The binder covers a patch of β-strands on its target, bordered by loops and helices, where acidic and basic side chains lie among exposed hydrophobic ones. The target is a DUF7344 domain-containing protein from Natrialbaceae, and the binder is a nanobody. All structures and outcomes here are computed predictions, and none has been tested by experiment.

Target sequence: MVVWSTVEALVAIVAAVDETVVHALHSAGALAHTARRRALSILLEREPVGRERLAALLAADEAVPHDDAERIELTLHHEHLPRLEAELFVEYDHRSGDVVLWKEPDAVRESLESV

Starting nanobody: QVQLVESGGGLVQAGGSLRLSCAASGNILDTNRFGWYRQTPGSQRELVATILNIEETDAGNTNYVDSVKGRFTISGDNAKNTVYLQMSSLKPEDTAVYYCNLKLLDRVEELTYNYWGQGTQVTVSS

This is the structural model for those sequences.
């Protein structure tokens, strides 16, 4: 009886944690790459930031692995900005290259602190 | 200085429709972002829909949170500096205060000026 009660309790806990874990995994996945975290930190201080300028700032950032700005810009365009946009962190205008925050700044700070 | 005036909120039965309007007064820049946010008590404001520059009507200029896709449509009227949120197939879960947001982008200073309306209540009853 205790074994069956324990299993039912664990299933309920896992179900509730599972939904929370899915949300945390989506946010953690969006924030798993240092360049994406640093891009959000830049946007908390200044926005809009153009894709080319954001790449230059990341290339100069000592926390980001050394790479040239042109390669970082391509990776921003094809991977990082789309991933941040999918989780509603940023709005990325492909035409102008402008990037702005969608989430409230406090929500972004909270997400960065939990990684 | 920009002011936003929202209108069109109210009480509606589930399955019904409402159209929100947000008129901007003052000088808006060519590069602007209108958005609709909503908030329930005790929660953070949630993005609902955005439109990139109301002068462009391309479908690629709009974005929606998943929970409203297919039900809500954001559109603009550049001549009136006005953005709309057409809400259809309303659910009780859509009950919230809806806020209009306007972002004016200054690329030189890297500053975004955010303007918010006072909010309009939308209540969806079963």
């Amino acid at each position: 009886m205790v074994v069956w009660s324990t299993v039912e309790a664990l299933v309920a806990i896992v179900a509730a944690v599972d939904e929370t874990v899915v949300h945390a995994l989506h946010s953690a996945g969006a924030l798993a790459h240092t360049a994406r975290r640093r891009a959000l930190s830049i946007l908390l201080e200044r926005e809009p930031v153009g894709r080319e300028r954001l790449a230059a700032l990341l290339a100069a950032d000592e926390a980001v692995p050394h790479d040239d700005a042109e390669r970082i810009e391509l990776t921003l365009h094809h991977e990082h900005l789309p991933r941040l946009e999918a989780e509603l962190f940023v709005e990325y205008d492909h035409r102008s290259g402008d990037v702005v925050l969608w989430k409230e700044p406090d929500a972004v700070r909270e997400s960065l602190e939990s990684v | 200085q920009v002011q936003l005036v929202e209108s069109g909120g109210g009480l509606v039965q589930a399955g019904g429709s409402l159209r929100l309007s947000c008129a901007a007064s003052g000088n808006i820049l060519d590069t602007n972002r209108f958005g609709w946010y909503r908030q329930t008590p005790g929660s953070q404001r949630e993005l609902v829909a955005t439109i990139l520059n109301i002068e462009e009507t391309d479908a690629g200029n709009t974005n929606y949170v998943d929970s409203v896709k297919g039900r809500f449509t954001i559109s603009g009227d550049n001549a009136k500096n006005t953005v709309y949120l057409q809400m259809s197939s309303l659910k009780p879960e859509d009950t919230a205060v809806y806020y209009c947001n306007l972002k004016l982008l200054d690329r030189v200073e890297e500053l975004t000026y955010n303007y918010w309306g006072q909010g309009t209540q939308v209540t969806v009853s079963s």

Residues are numbered sequentially along each chain, with no antibody numbering scheme. Each mutant is made from, and compared with, the current lead, initially the starting nanobody.

## L105I and E110L

In the binder's CDR3, Leu105 rests on target Pro48 and Val100, while Glu110 forms salt bridges with target Arg46 and Arg53. What do L105I and E110L do?

Prediction: The mutant ranks far lower. The model cannot place it reliably, perhaps because it loses charge pairing, fits poorly with a β-branched residue at 105, or both.

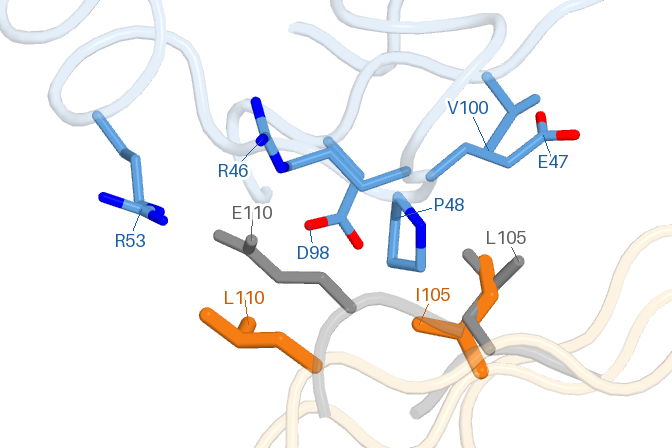
E110L and L105I overlaid on the earlier pose near target Arg46, Pro48, Arg53 and Val100, with old side chains gray, new ones orange and target residues blue. Throughout, dashed lines are the polar contacts of just the one model drawn; the text goes by what most predictions agree on, which may be fewer bonds.

## K103L and E110I

Binder Lys103 grazes target Val100 and Leu101, and binder Glu110 pairs with the two target arginines. How does K103L with E110I fare?

Prediction: It is much less likely to bind, by the model. No dependable pose emerges. An aliphatic residue at 110 is the shared suspect so far, though neither mutant isolates it.

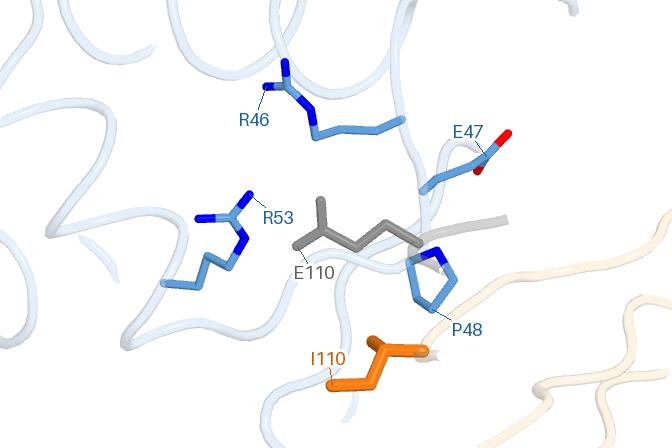
E110I overlaid on the earlier pose beside target Arg46, Glu47 and Arg53.

## R33M and L104D

Binder Arg33, in CDR1, forms salt bridges with target Glu91 and Asp93, whereas binder Leu104 has no consistent contact. What follows from R33M and L104D?

Prediction: The pair is predicted to diminish binding sharply, leaving the binder's placement uncertain. Methionine cannot balance the target's acids, and the new aspartate might also disturb CDR3.

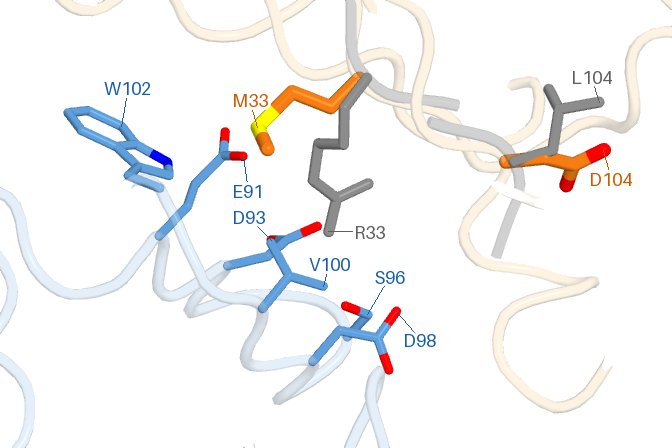
R33M and L104D overlaid on the earlier pose, with target Glu91, Asp93 and Trp102.

## T31L and L105F

Binder Thr31 just reaches target Asp98, and binder Leu105 lies on target Pro48 and Val100. What happens with the larger side chains of T31L and L105F?

Prediction: The modelled interface improves, and this mutant becomes the current lead. Leu31 packs against target Pro48 and Asp98, and Phe105 against target Glu47, Pro48 and Val100. Fuller coverage of the proline plausibly outweighs losses elsewhere, including the salt bridge to target Arg46, but either substitution could be responsible.

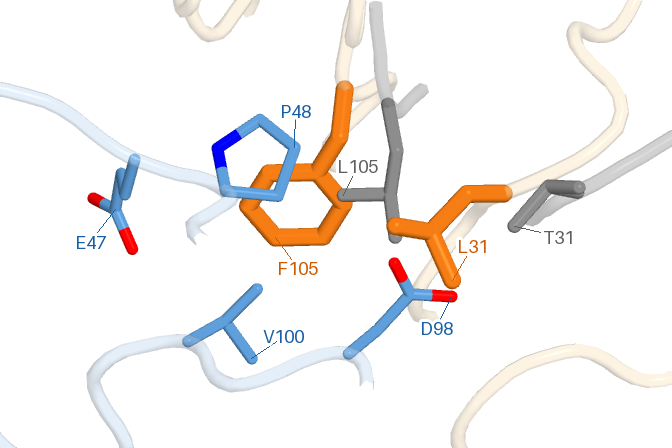
L105F and T31L with target Glu47, Pro48, Asp98 and Val100.

## R33E and T112P

Binder Arg33 now pairs with target Glu91 and hydrogen-bonds to the backbone of target Trp102. Binder Thr112 brushes target Glu47. What is the effect of R33E and T112P?

Prediction: The mutant is predicted to bind far worse and has no reliable pose. Glutamate probably repels target Glu91, while proline may constrain the CDR3 backbone.

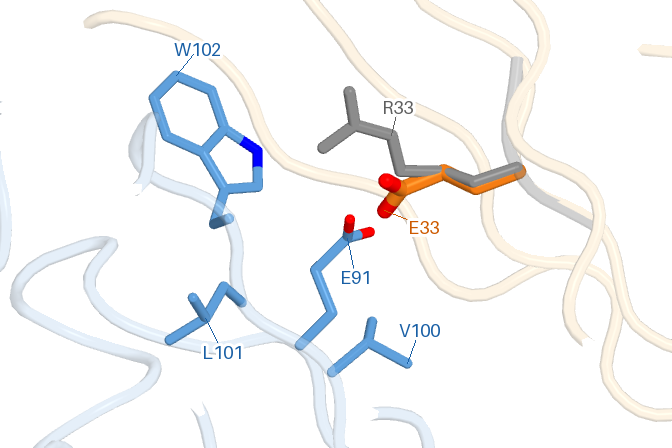
R33E overlaid on the earlier pose near target Glu91, Leu101 and Trp102.

## T50D, L52R and D106L

In the binder's CDR2, Thr50 hydrogen-bonds to target Glu91 and Trp102, and Leu52 leans on that glutamate. Binder Asp106 skims target Pro48. How do T50D, L52R and D106L compare?

Prediction: Together they rank lower. Arg52 gains a salt bridge to target Glu91, but Asp50 keeps only the packing against target Trp102, and Leu106 remains peripheral. Losing the threonine's hydrogen bonds may cost more than the new pairing returns.

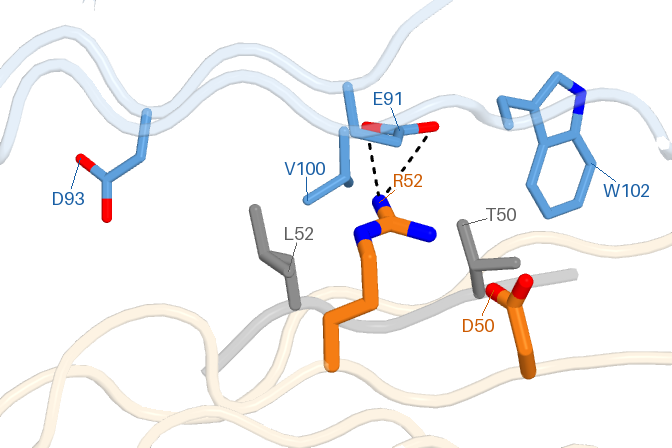
L52R and T50D with target Glu91, Asp93, Val100 and Trp102.

## K103R and L111Y

Binder Lys103 lightly touches target Glu104, and binder Leu111 shares a backbone hydrogen bond with target Glu47. What comes of K103R and L111Y?

Prediction: The ranking is essentially unchanged, so the current lead stays. Arg103 forms a salt bridge with target Glu104, and Tyr111 keeps the backbone bond. The added charge pair may only repay the cost of displacing water.

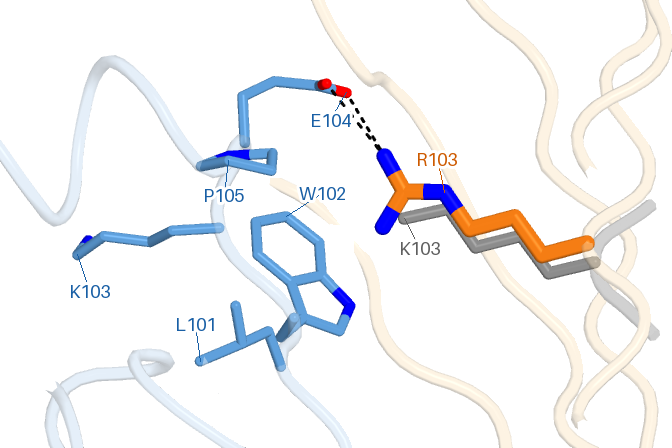
K103R with target Leu101, Trp102 and Glu104.

## T57N and E110Y

Binder Thr57 makes glancing contact with target Arg95. Binder Glu110 lies against target Arg46 and pairs with target Arg53. Where do T57N and E110Y leave the design?

Prediction: They are predicted to boost binding, and both are carried forward. Tyr110 still packs against target Arg46, without a salt bridge. Asn57 has no lasting contact, but binder Asn53 gains a backbone hydrogen bond to target Arg95. An aromatic ring may suit the arginine, or CDR2 may settle more favorably.

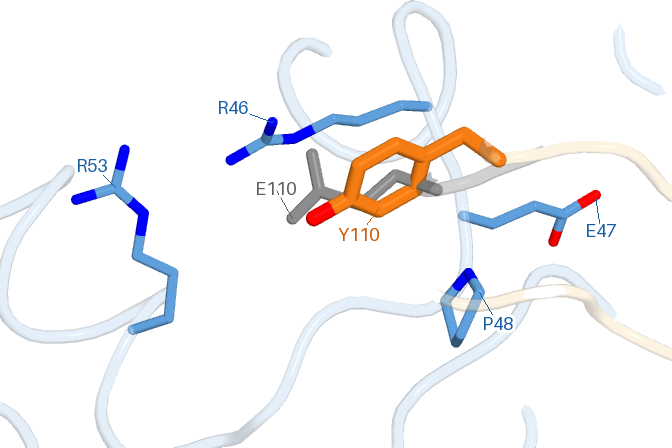
E110Y with target Arg46, Glu47, Pro48 and Arg53.

## L31R, R33M and Y110E

The binder's Leu31 covers target Pro48 and Asp98, its Arg33 pairs with target Glu91, and its Tyr110 meets target Arg46. What do L31R, R33M and Y110E bring?

Prediction: The modelled interface deteriorates greatly. Arg31 pairs with target Asp98 and Glu110 with target Arg46 and Arg53, yet Met33 hardly reaches target Glu91. The new salt bridges apparently cannot replace the lost one and the leucine's packing.

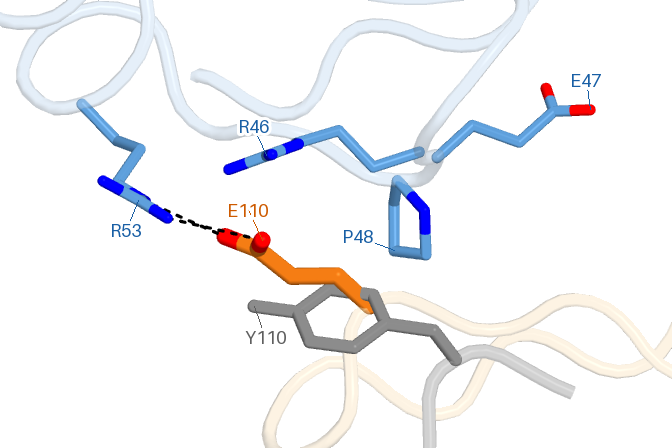
Y110E beside target Arg46, Glu47 and Arg53.

## L52N, E55T and R107L

Binder Leu52 sits on target Glu91 and Val100, while binder Glu55 and Arg107 pair with target Arg95 and Asp98, respectively. What about L52N, E55T and R107L?

Prediction: This mutant ranks much lower, and the model finds no convincing placement. Removing charge pairs and a hydrophobic contact at once is a likely cause.

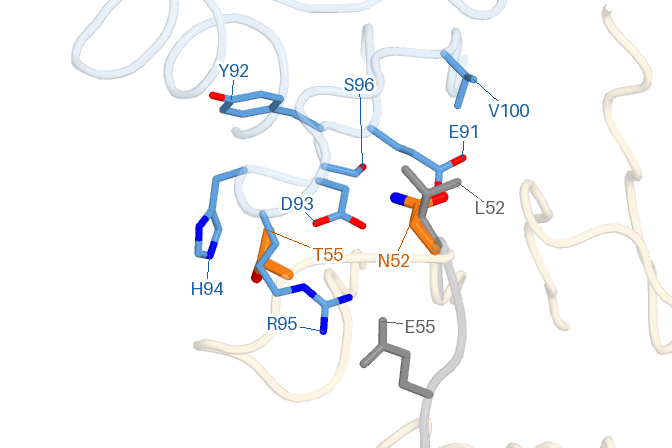
L52N and E55T overlaid on the earlier pose near target Glu91, Arg95 and Val100.

## L52K and E55M

With binder Leu52 against target Glu91 and Val100, and binder Glu55 paired with target Arg95, what do L52K and E55M change?

Prediction: By the model, binding becomes far less likely, and the pose is unresolved. Lysine may be too polar beside the valine despite the nearby acid, and methionine cannot keep the salt bridge.

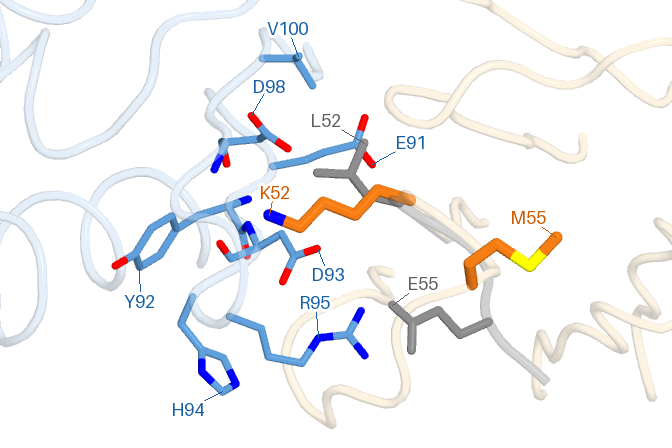
L52K and E55M overlaid on the earlier pose with target Glu91, Asp93, Arg95 and Val100.

## T50H and L52F

Binder Thr50 packs against and hydrogen-bonds to target Glu91 and Trp102, and binder Leu52 touches target Glu91 and Val100. How do the rings of T50H and L52F fare?

Prediction: The mutant is predicted to bind much worse. Phe52 extends to target Asp93, but His50 lacks the hydrogen bond to target Trp102, and binder Asn63 loses its hold on target Glu85. The added bulk may shift the binder on the strands.

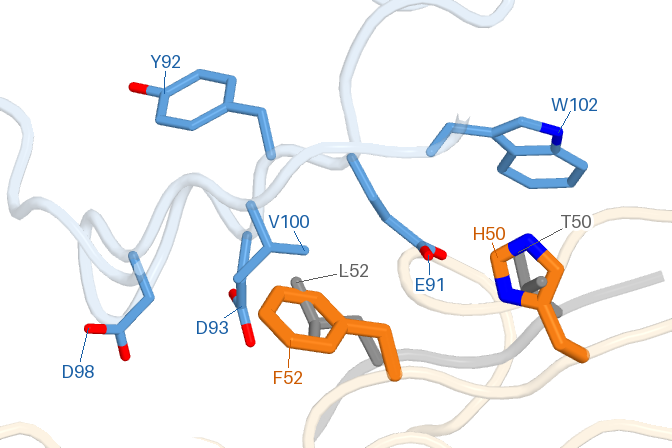
L52F and T50H with target Glu91, Asp93, Val100 and Trp102.

## L31N and Y110E

Binder Leu31 rests on target Pro48 and Asp98, and binder Tyr110 on target Arg46. What results from L31N and Y110E?

Prediction: The pair is predicted to diminish binding. Asn31 leaves the proline and only grazes target Asp98, while Glu110 pairs with target Arg53. Lost hydrophobic packing at 31 is a plausible cause, as in the L31R mutant.

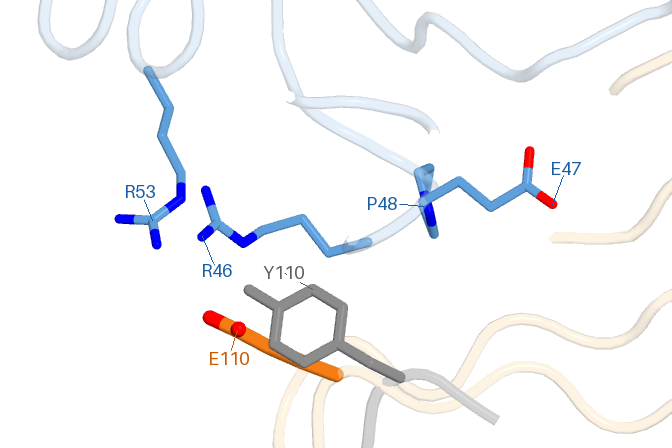
Y110E near target Arg46, Pro48 and Arg53.

## R33M and D58M

Binder Arg33 holds its salt bridge to target Glu91, and binder Asp58 scarcely meets target Arg95. How does the model treat R33M with D58M?

Prediction: The mutant ranks far lower, with no trustworthy pose. Every replacement of Arg33 so far accompanies a large drop, which suggests that it matters, although it is never changed alone.

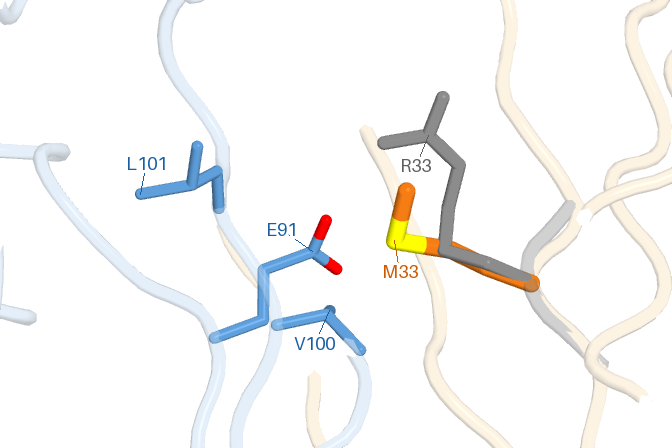
R33M overlaid on the earlier pose beside target Glu91, Val100 and Leu101.

## T50N and R107K

Binder Thr50 bonds to target Glu91 and Trp102, and binder Arg107 pairs with target Asp98. T50N stays polar and R107K stays positive, so what happens?

Prediction: Binding is much less likely, by the model, and the complex cannot be placed with confidence. Side-chain shape may count as much as polarity at one or both positions.

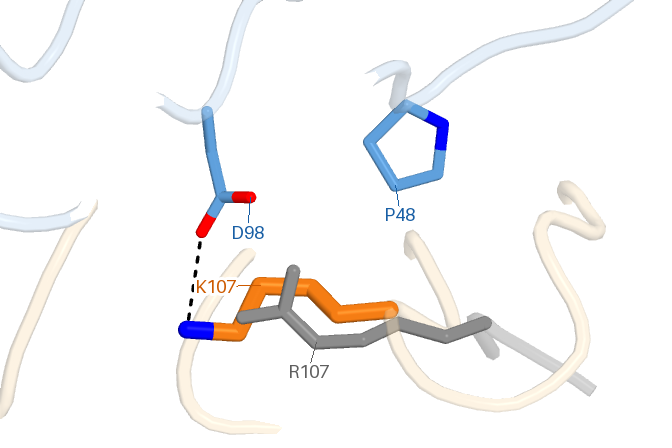
R107K with target Pro48 and Asp98.

## T50N and N53Y

Binder Thr50 engages target Glu91 and Trp102, while binder Asn53 hydrogen-bonds to target Asp93 and Arg95. What does T50N do alongside N53Y?

Prediction: The mutant is predicted to bind far worse, again without a settled pose. T50N is common to this result and the previous one, though the bulky tyrosine could also disrupt CDR2.

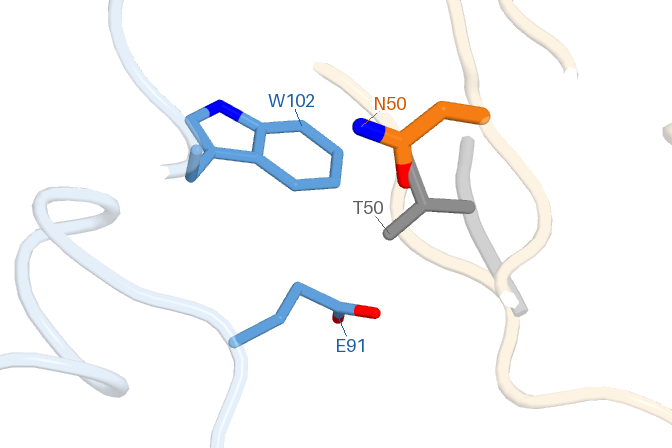
T50N with target Glu91 and Trp102.

## I54S, E56G and Y110E

Binder Ile54 and Glu56 have no persistent target contacts, and binder Tyr110 lies on target Arg46. What do I54S, E56G and Y110E produce?

Prediction: The modelled interface improves, making this the current lead. Ser54 hydrogen-bonds to target Asp93, and Glu110 pairs with target Arg46 and Arg53 and shares a backbone bond with target Glu47. Gly56 has no steady contact but may relax the loop. Since Y110E also appears in lower-ranking mutants, any benefit from it seems to depend on the accompanying substitutions.

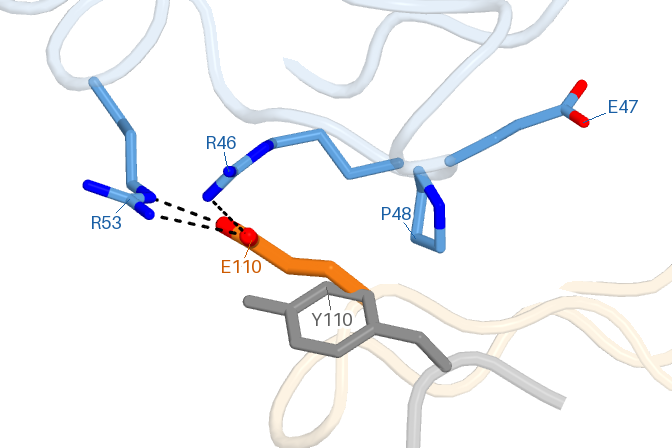
Y110E with target Arg46, Glu47, Pro48 and Arg53.

## R107Y and E110I

Binder Arg107 touches target Pro48 and pairs with target Asp98, while binder Glu110 engages target Arg46, Glu47 and Arg53. What is the outcome of R107Y and E110I?

Prediction: The modelled interface deteriorates sharply. Tyr107 packs against target Pro48, Val49 and Asp98 and adds hydrogen bonds, but Ile110 retains only its contact with target Arg46. The broader packing apparently fails to offset the salt bridges lost at both positions.

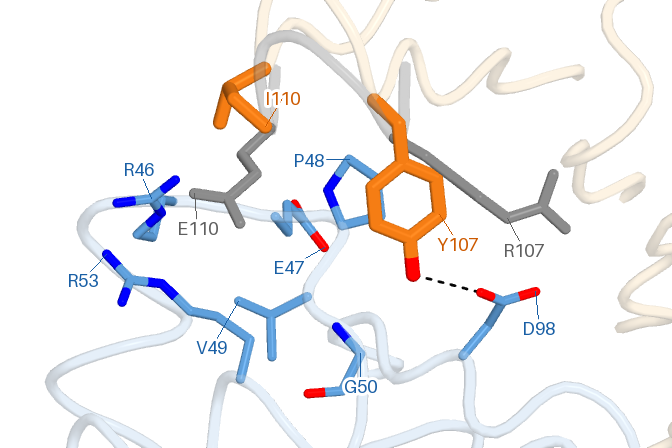
R107Y and E110I with target Arg46, Pro48, Val49, Arg53 and Asp98.

## What does this target want from a binder?

The best design carries T31L, I54S, E56G, T57N and L105F, with position 110 back at its original glutamate. It ranks far higher than the start, and the model is confident in its interface.

Final sequence: QVQLVESGGGLVQAGGSLRLSCAASGNILDLNRFGWYRQTPGSQRELVATILNSEGNDAGNTNYVDSVKGRFTISGDNAKNTVYLQMSSLKPEDTAVYYCNLKLFDRVEELTYNYWGQGTQVTVSS

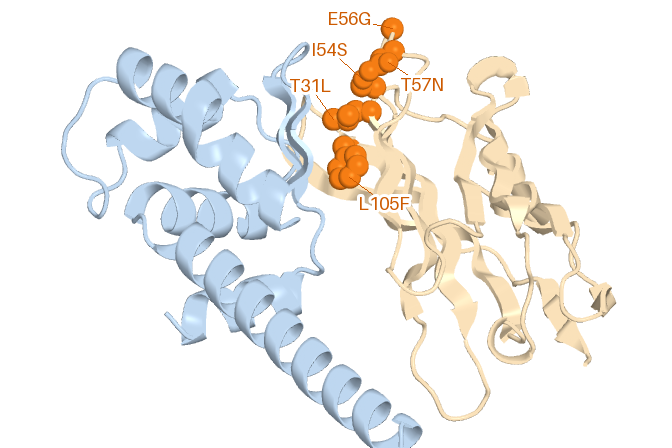
The final complex, with the target pale blue, the binder pale orange and side chains that differ from the start as orange spheres.

Because substitutions always come in groups, the preferences at single positions are inferences. The predictions favor hydrophobic cover over target Pro48 and Val100, supplied by binder Leu31, Phe105 and Leu52. They also favor a compact threonine at binder position 50 against target Trp102, which the binder's framework residues Leu47 and Asn63 help to cover.

Around this packing, the predictions favor matched charges: binder Arg33 with target Glu91, binder Arg107 with target Asp98, and binder Glu110 with target Arg46 and Arg53, though tyrosine is also accommodated at 110. A small polar residue at binder position 54 can reach target Asp93, and binder residues 110 to 112 hydrogen-bond to target Glu47.

The predictions disfavor mutants that replace binder Arg33, Thr50, Leu52 or Arg107, make position 31 polar, or put leucine or isoleucine at 110. Extra salt bridges or bulk tend not to improve predicted binding when they come at the expense of these contacts.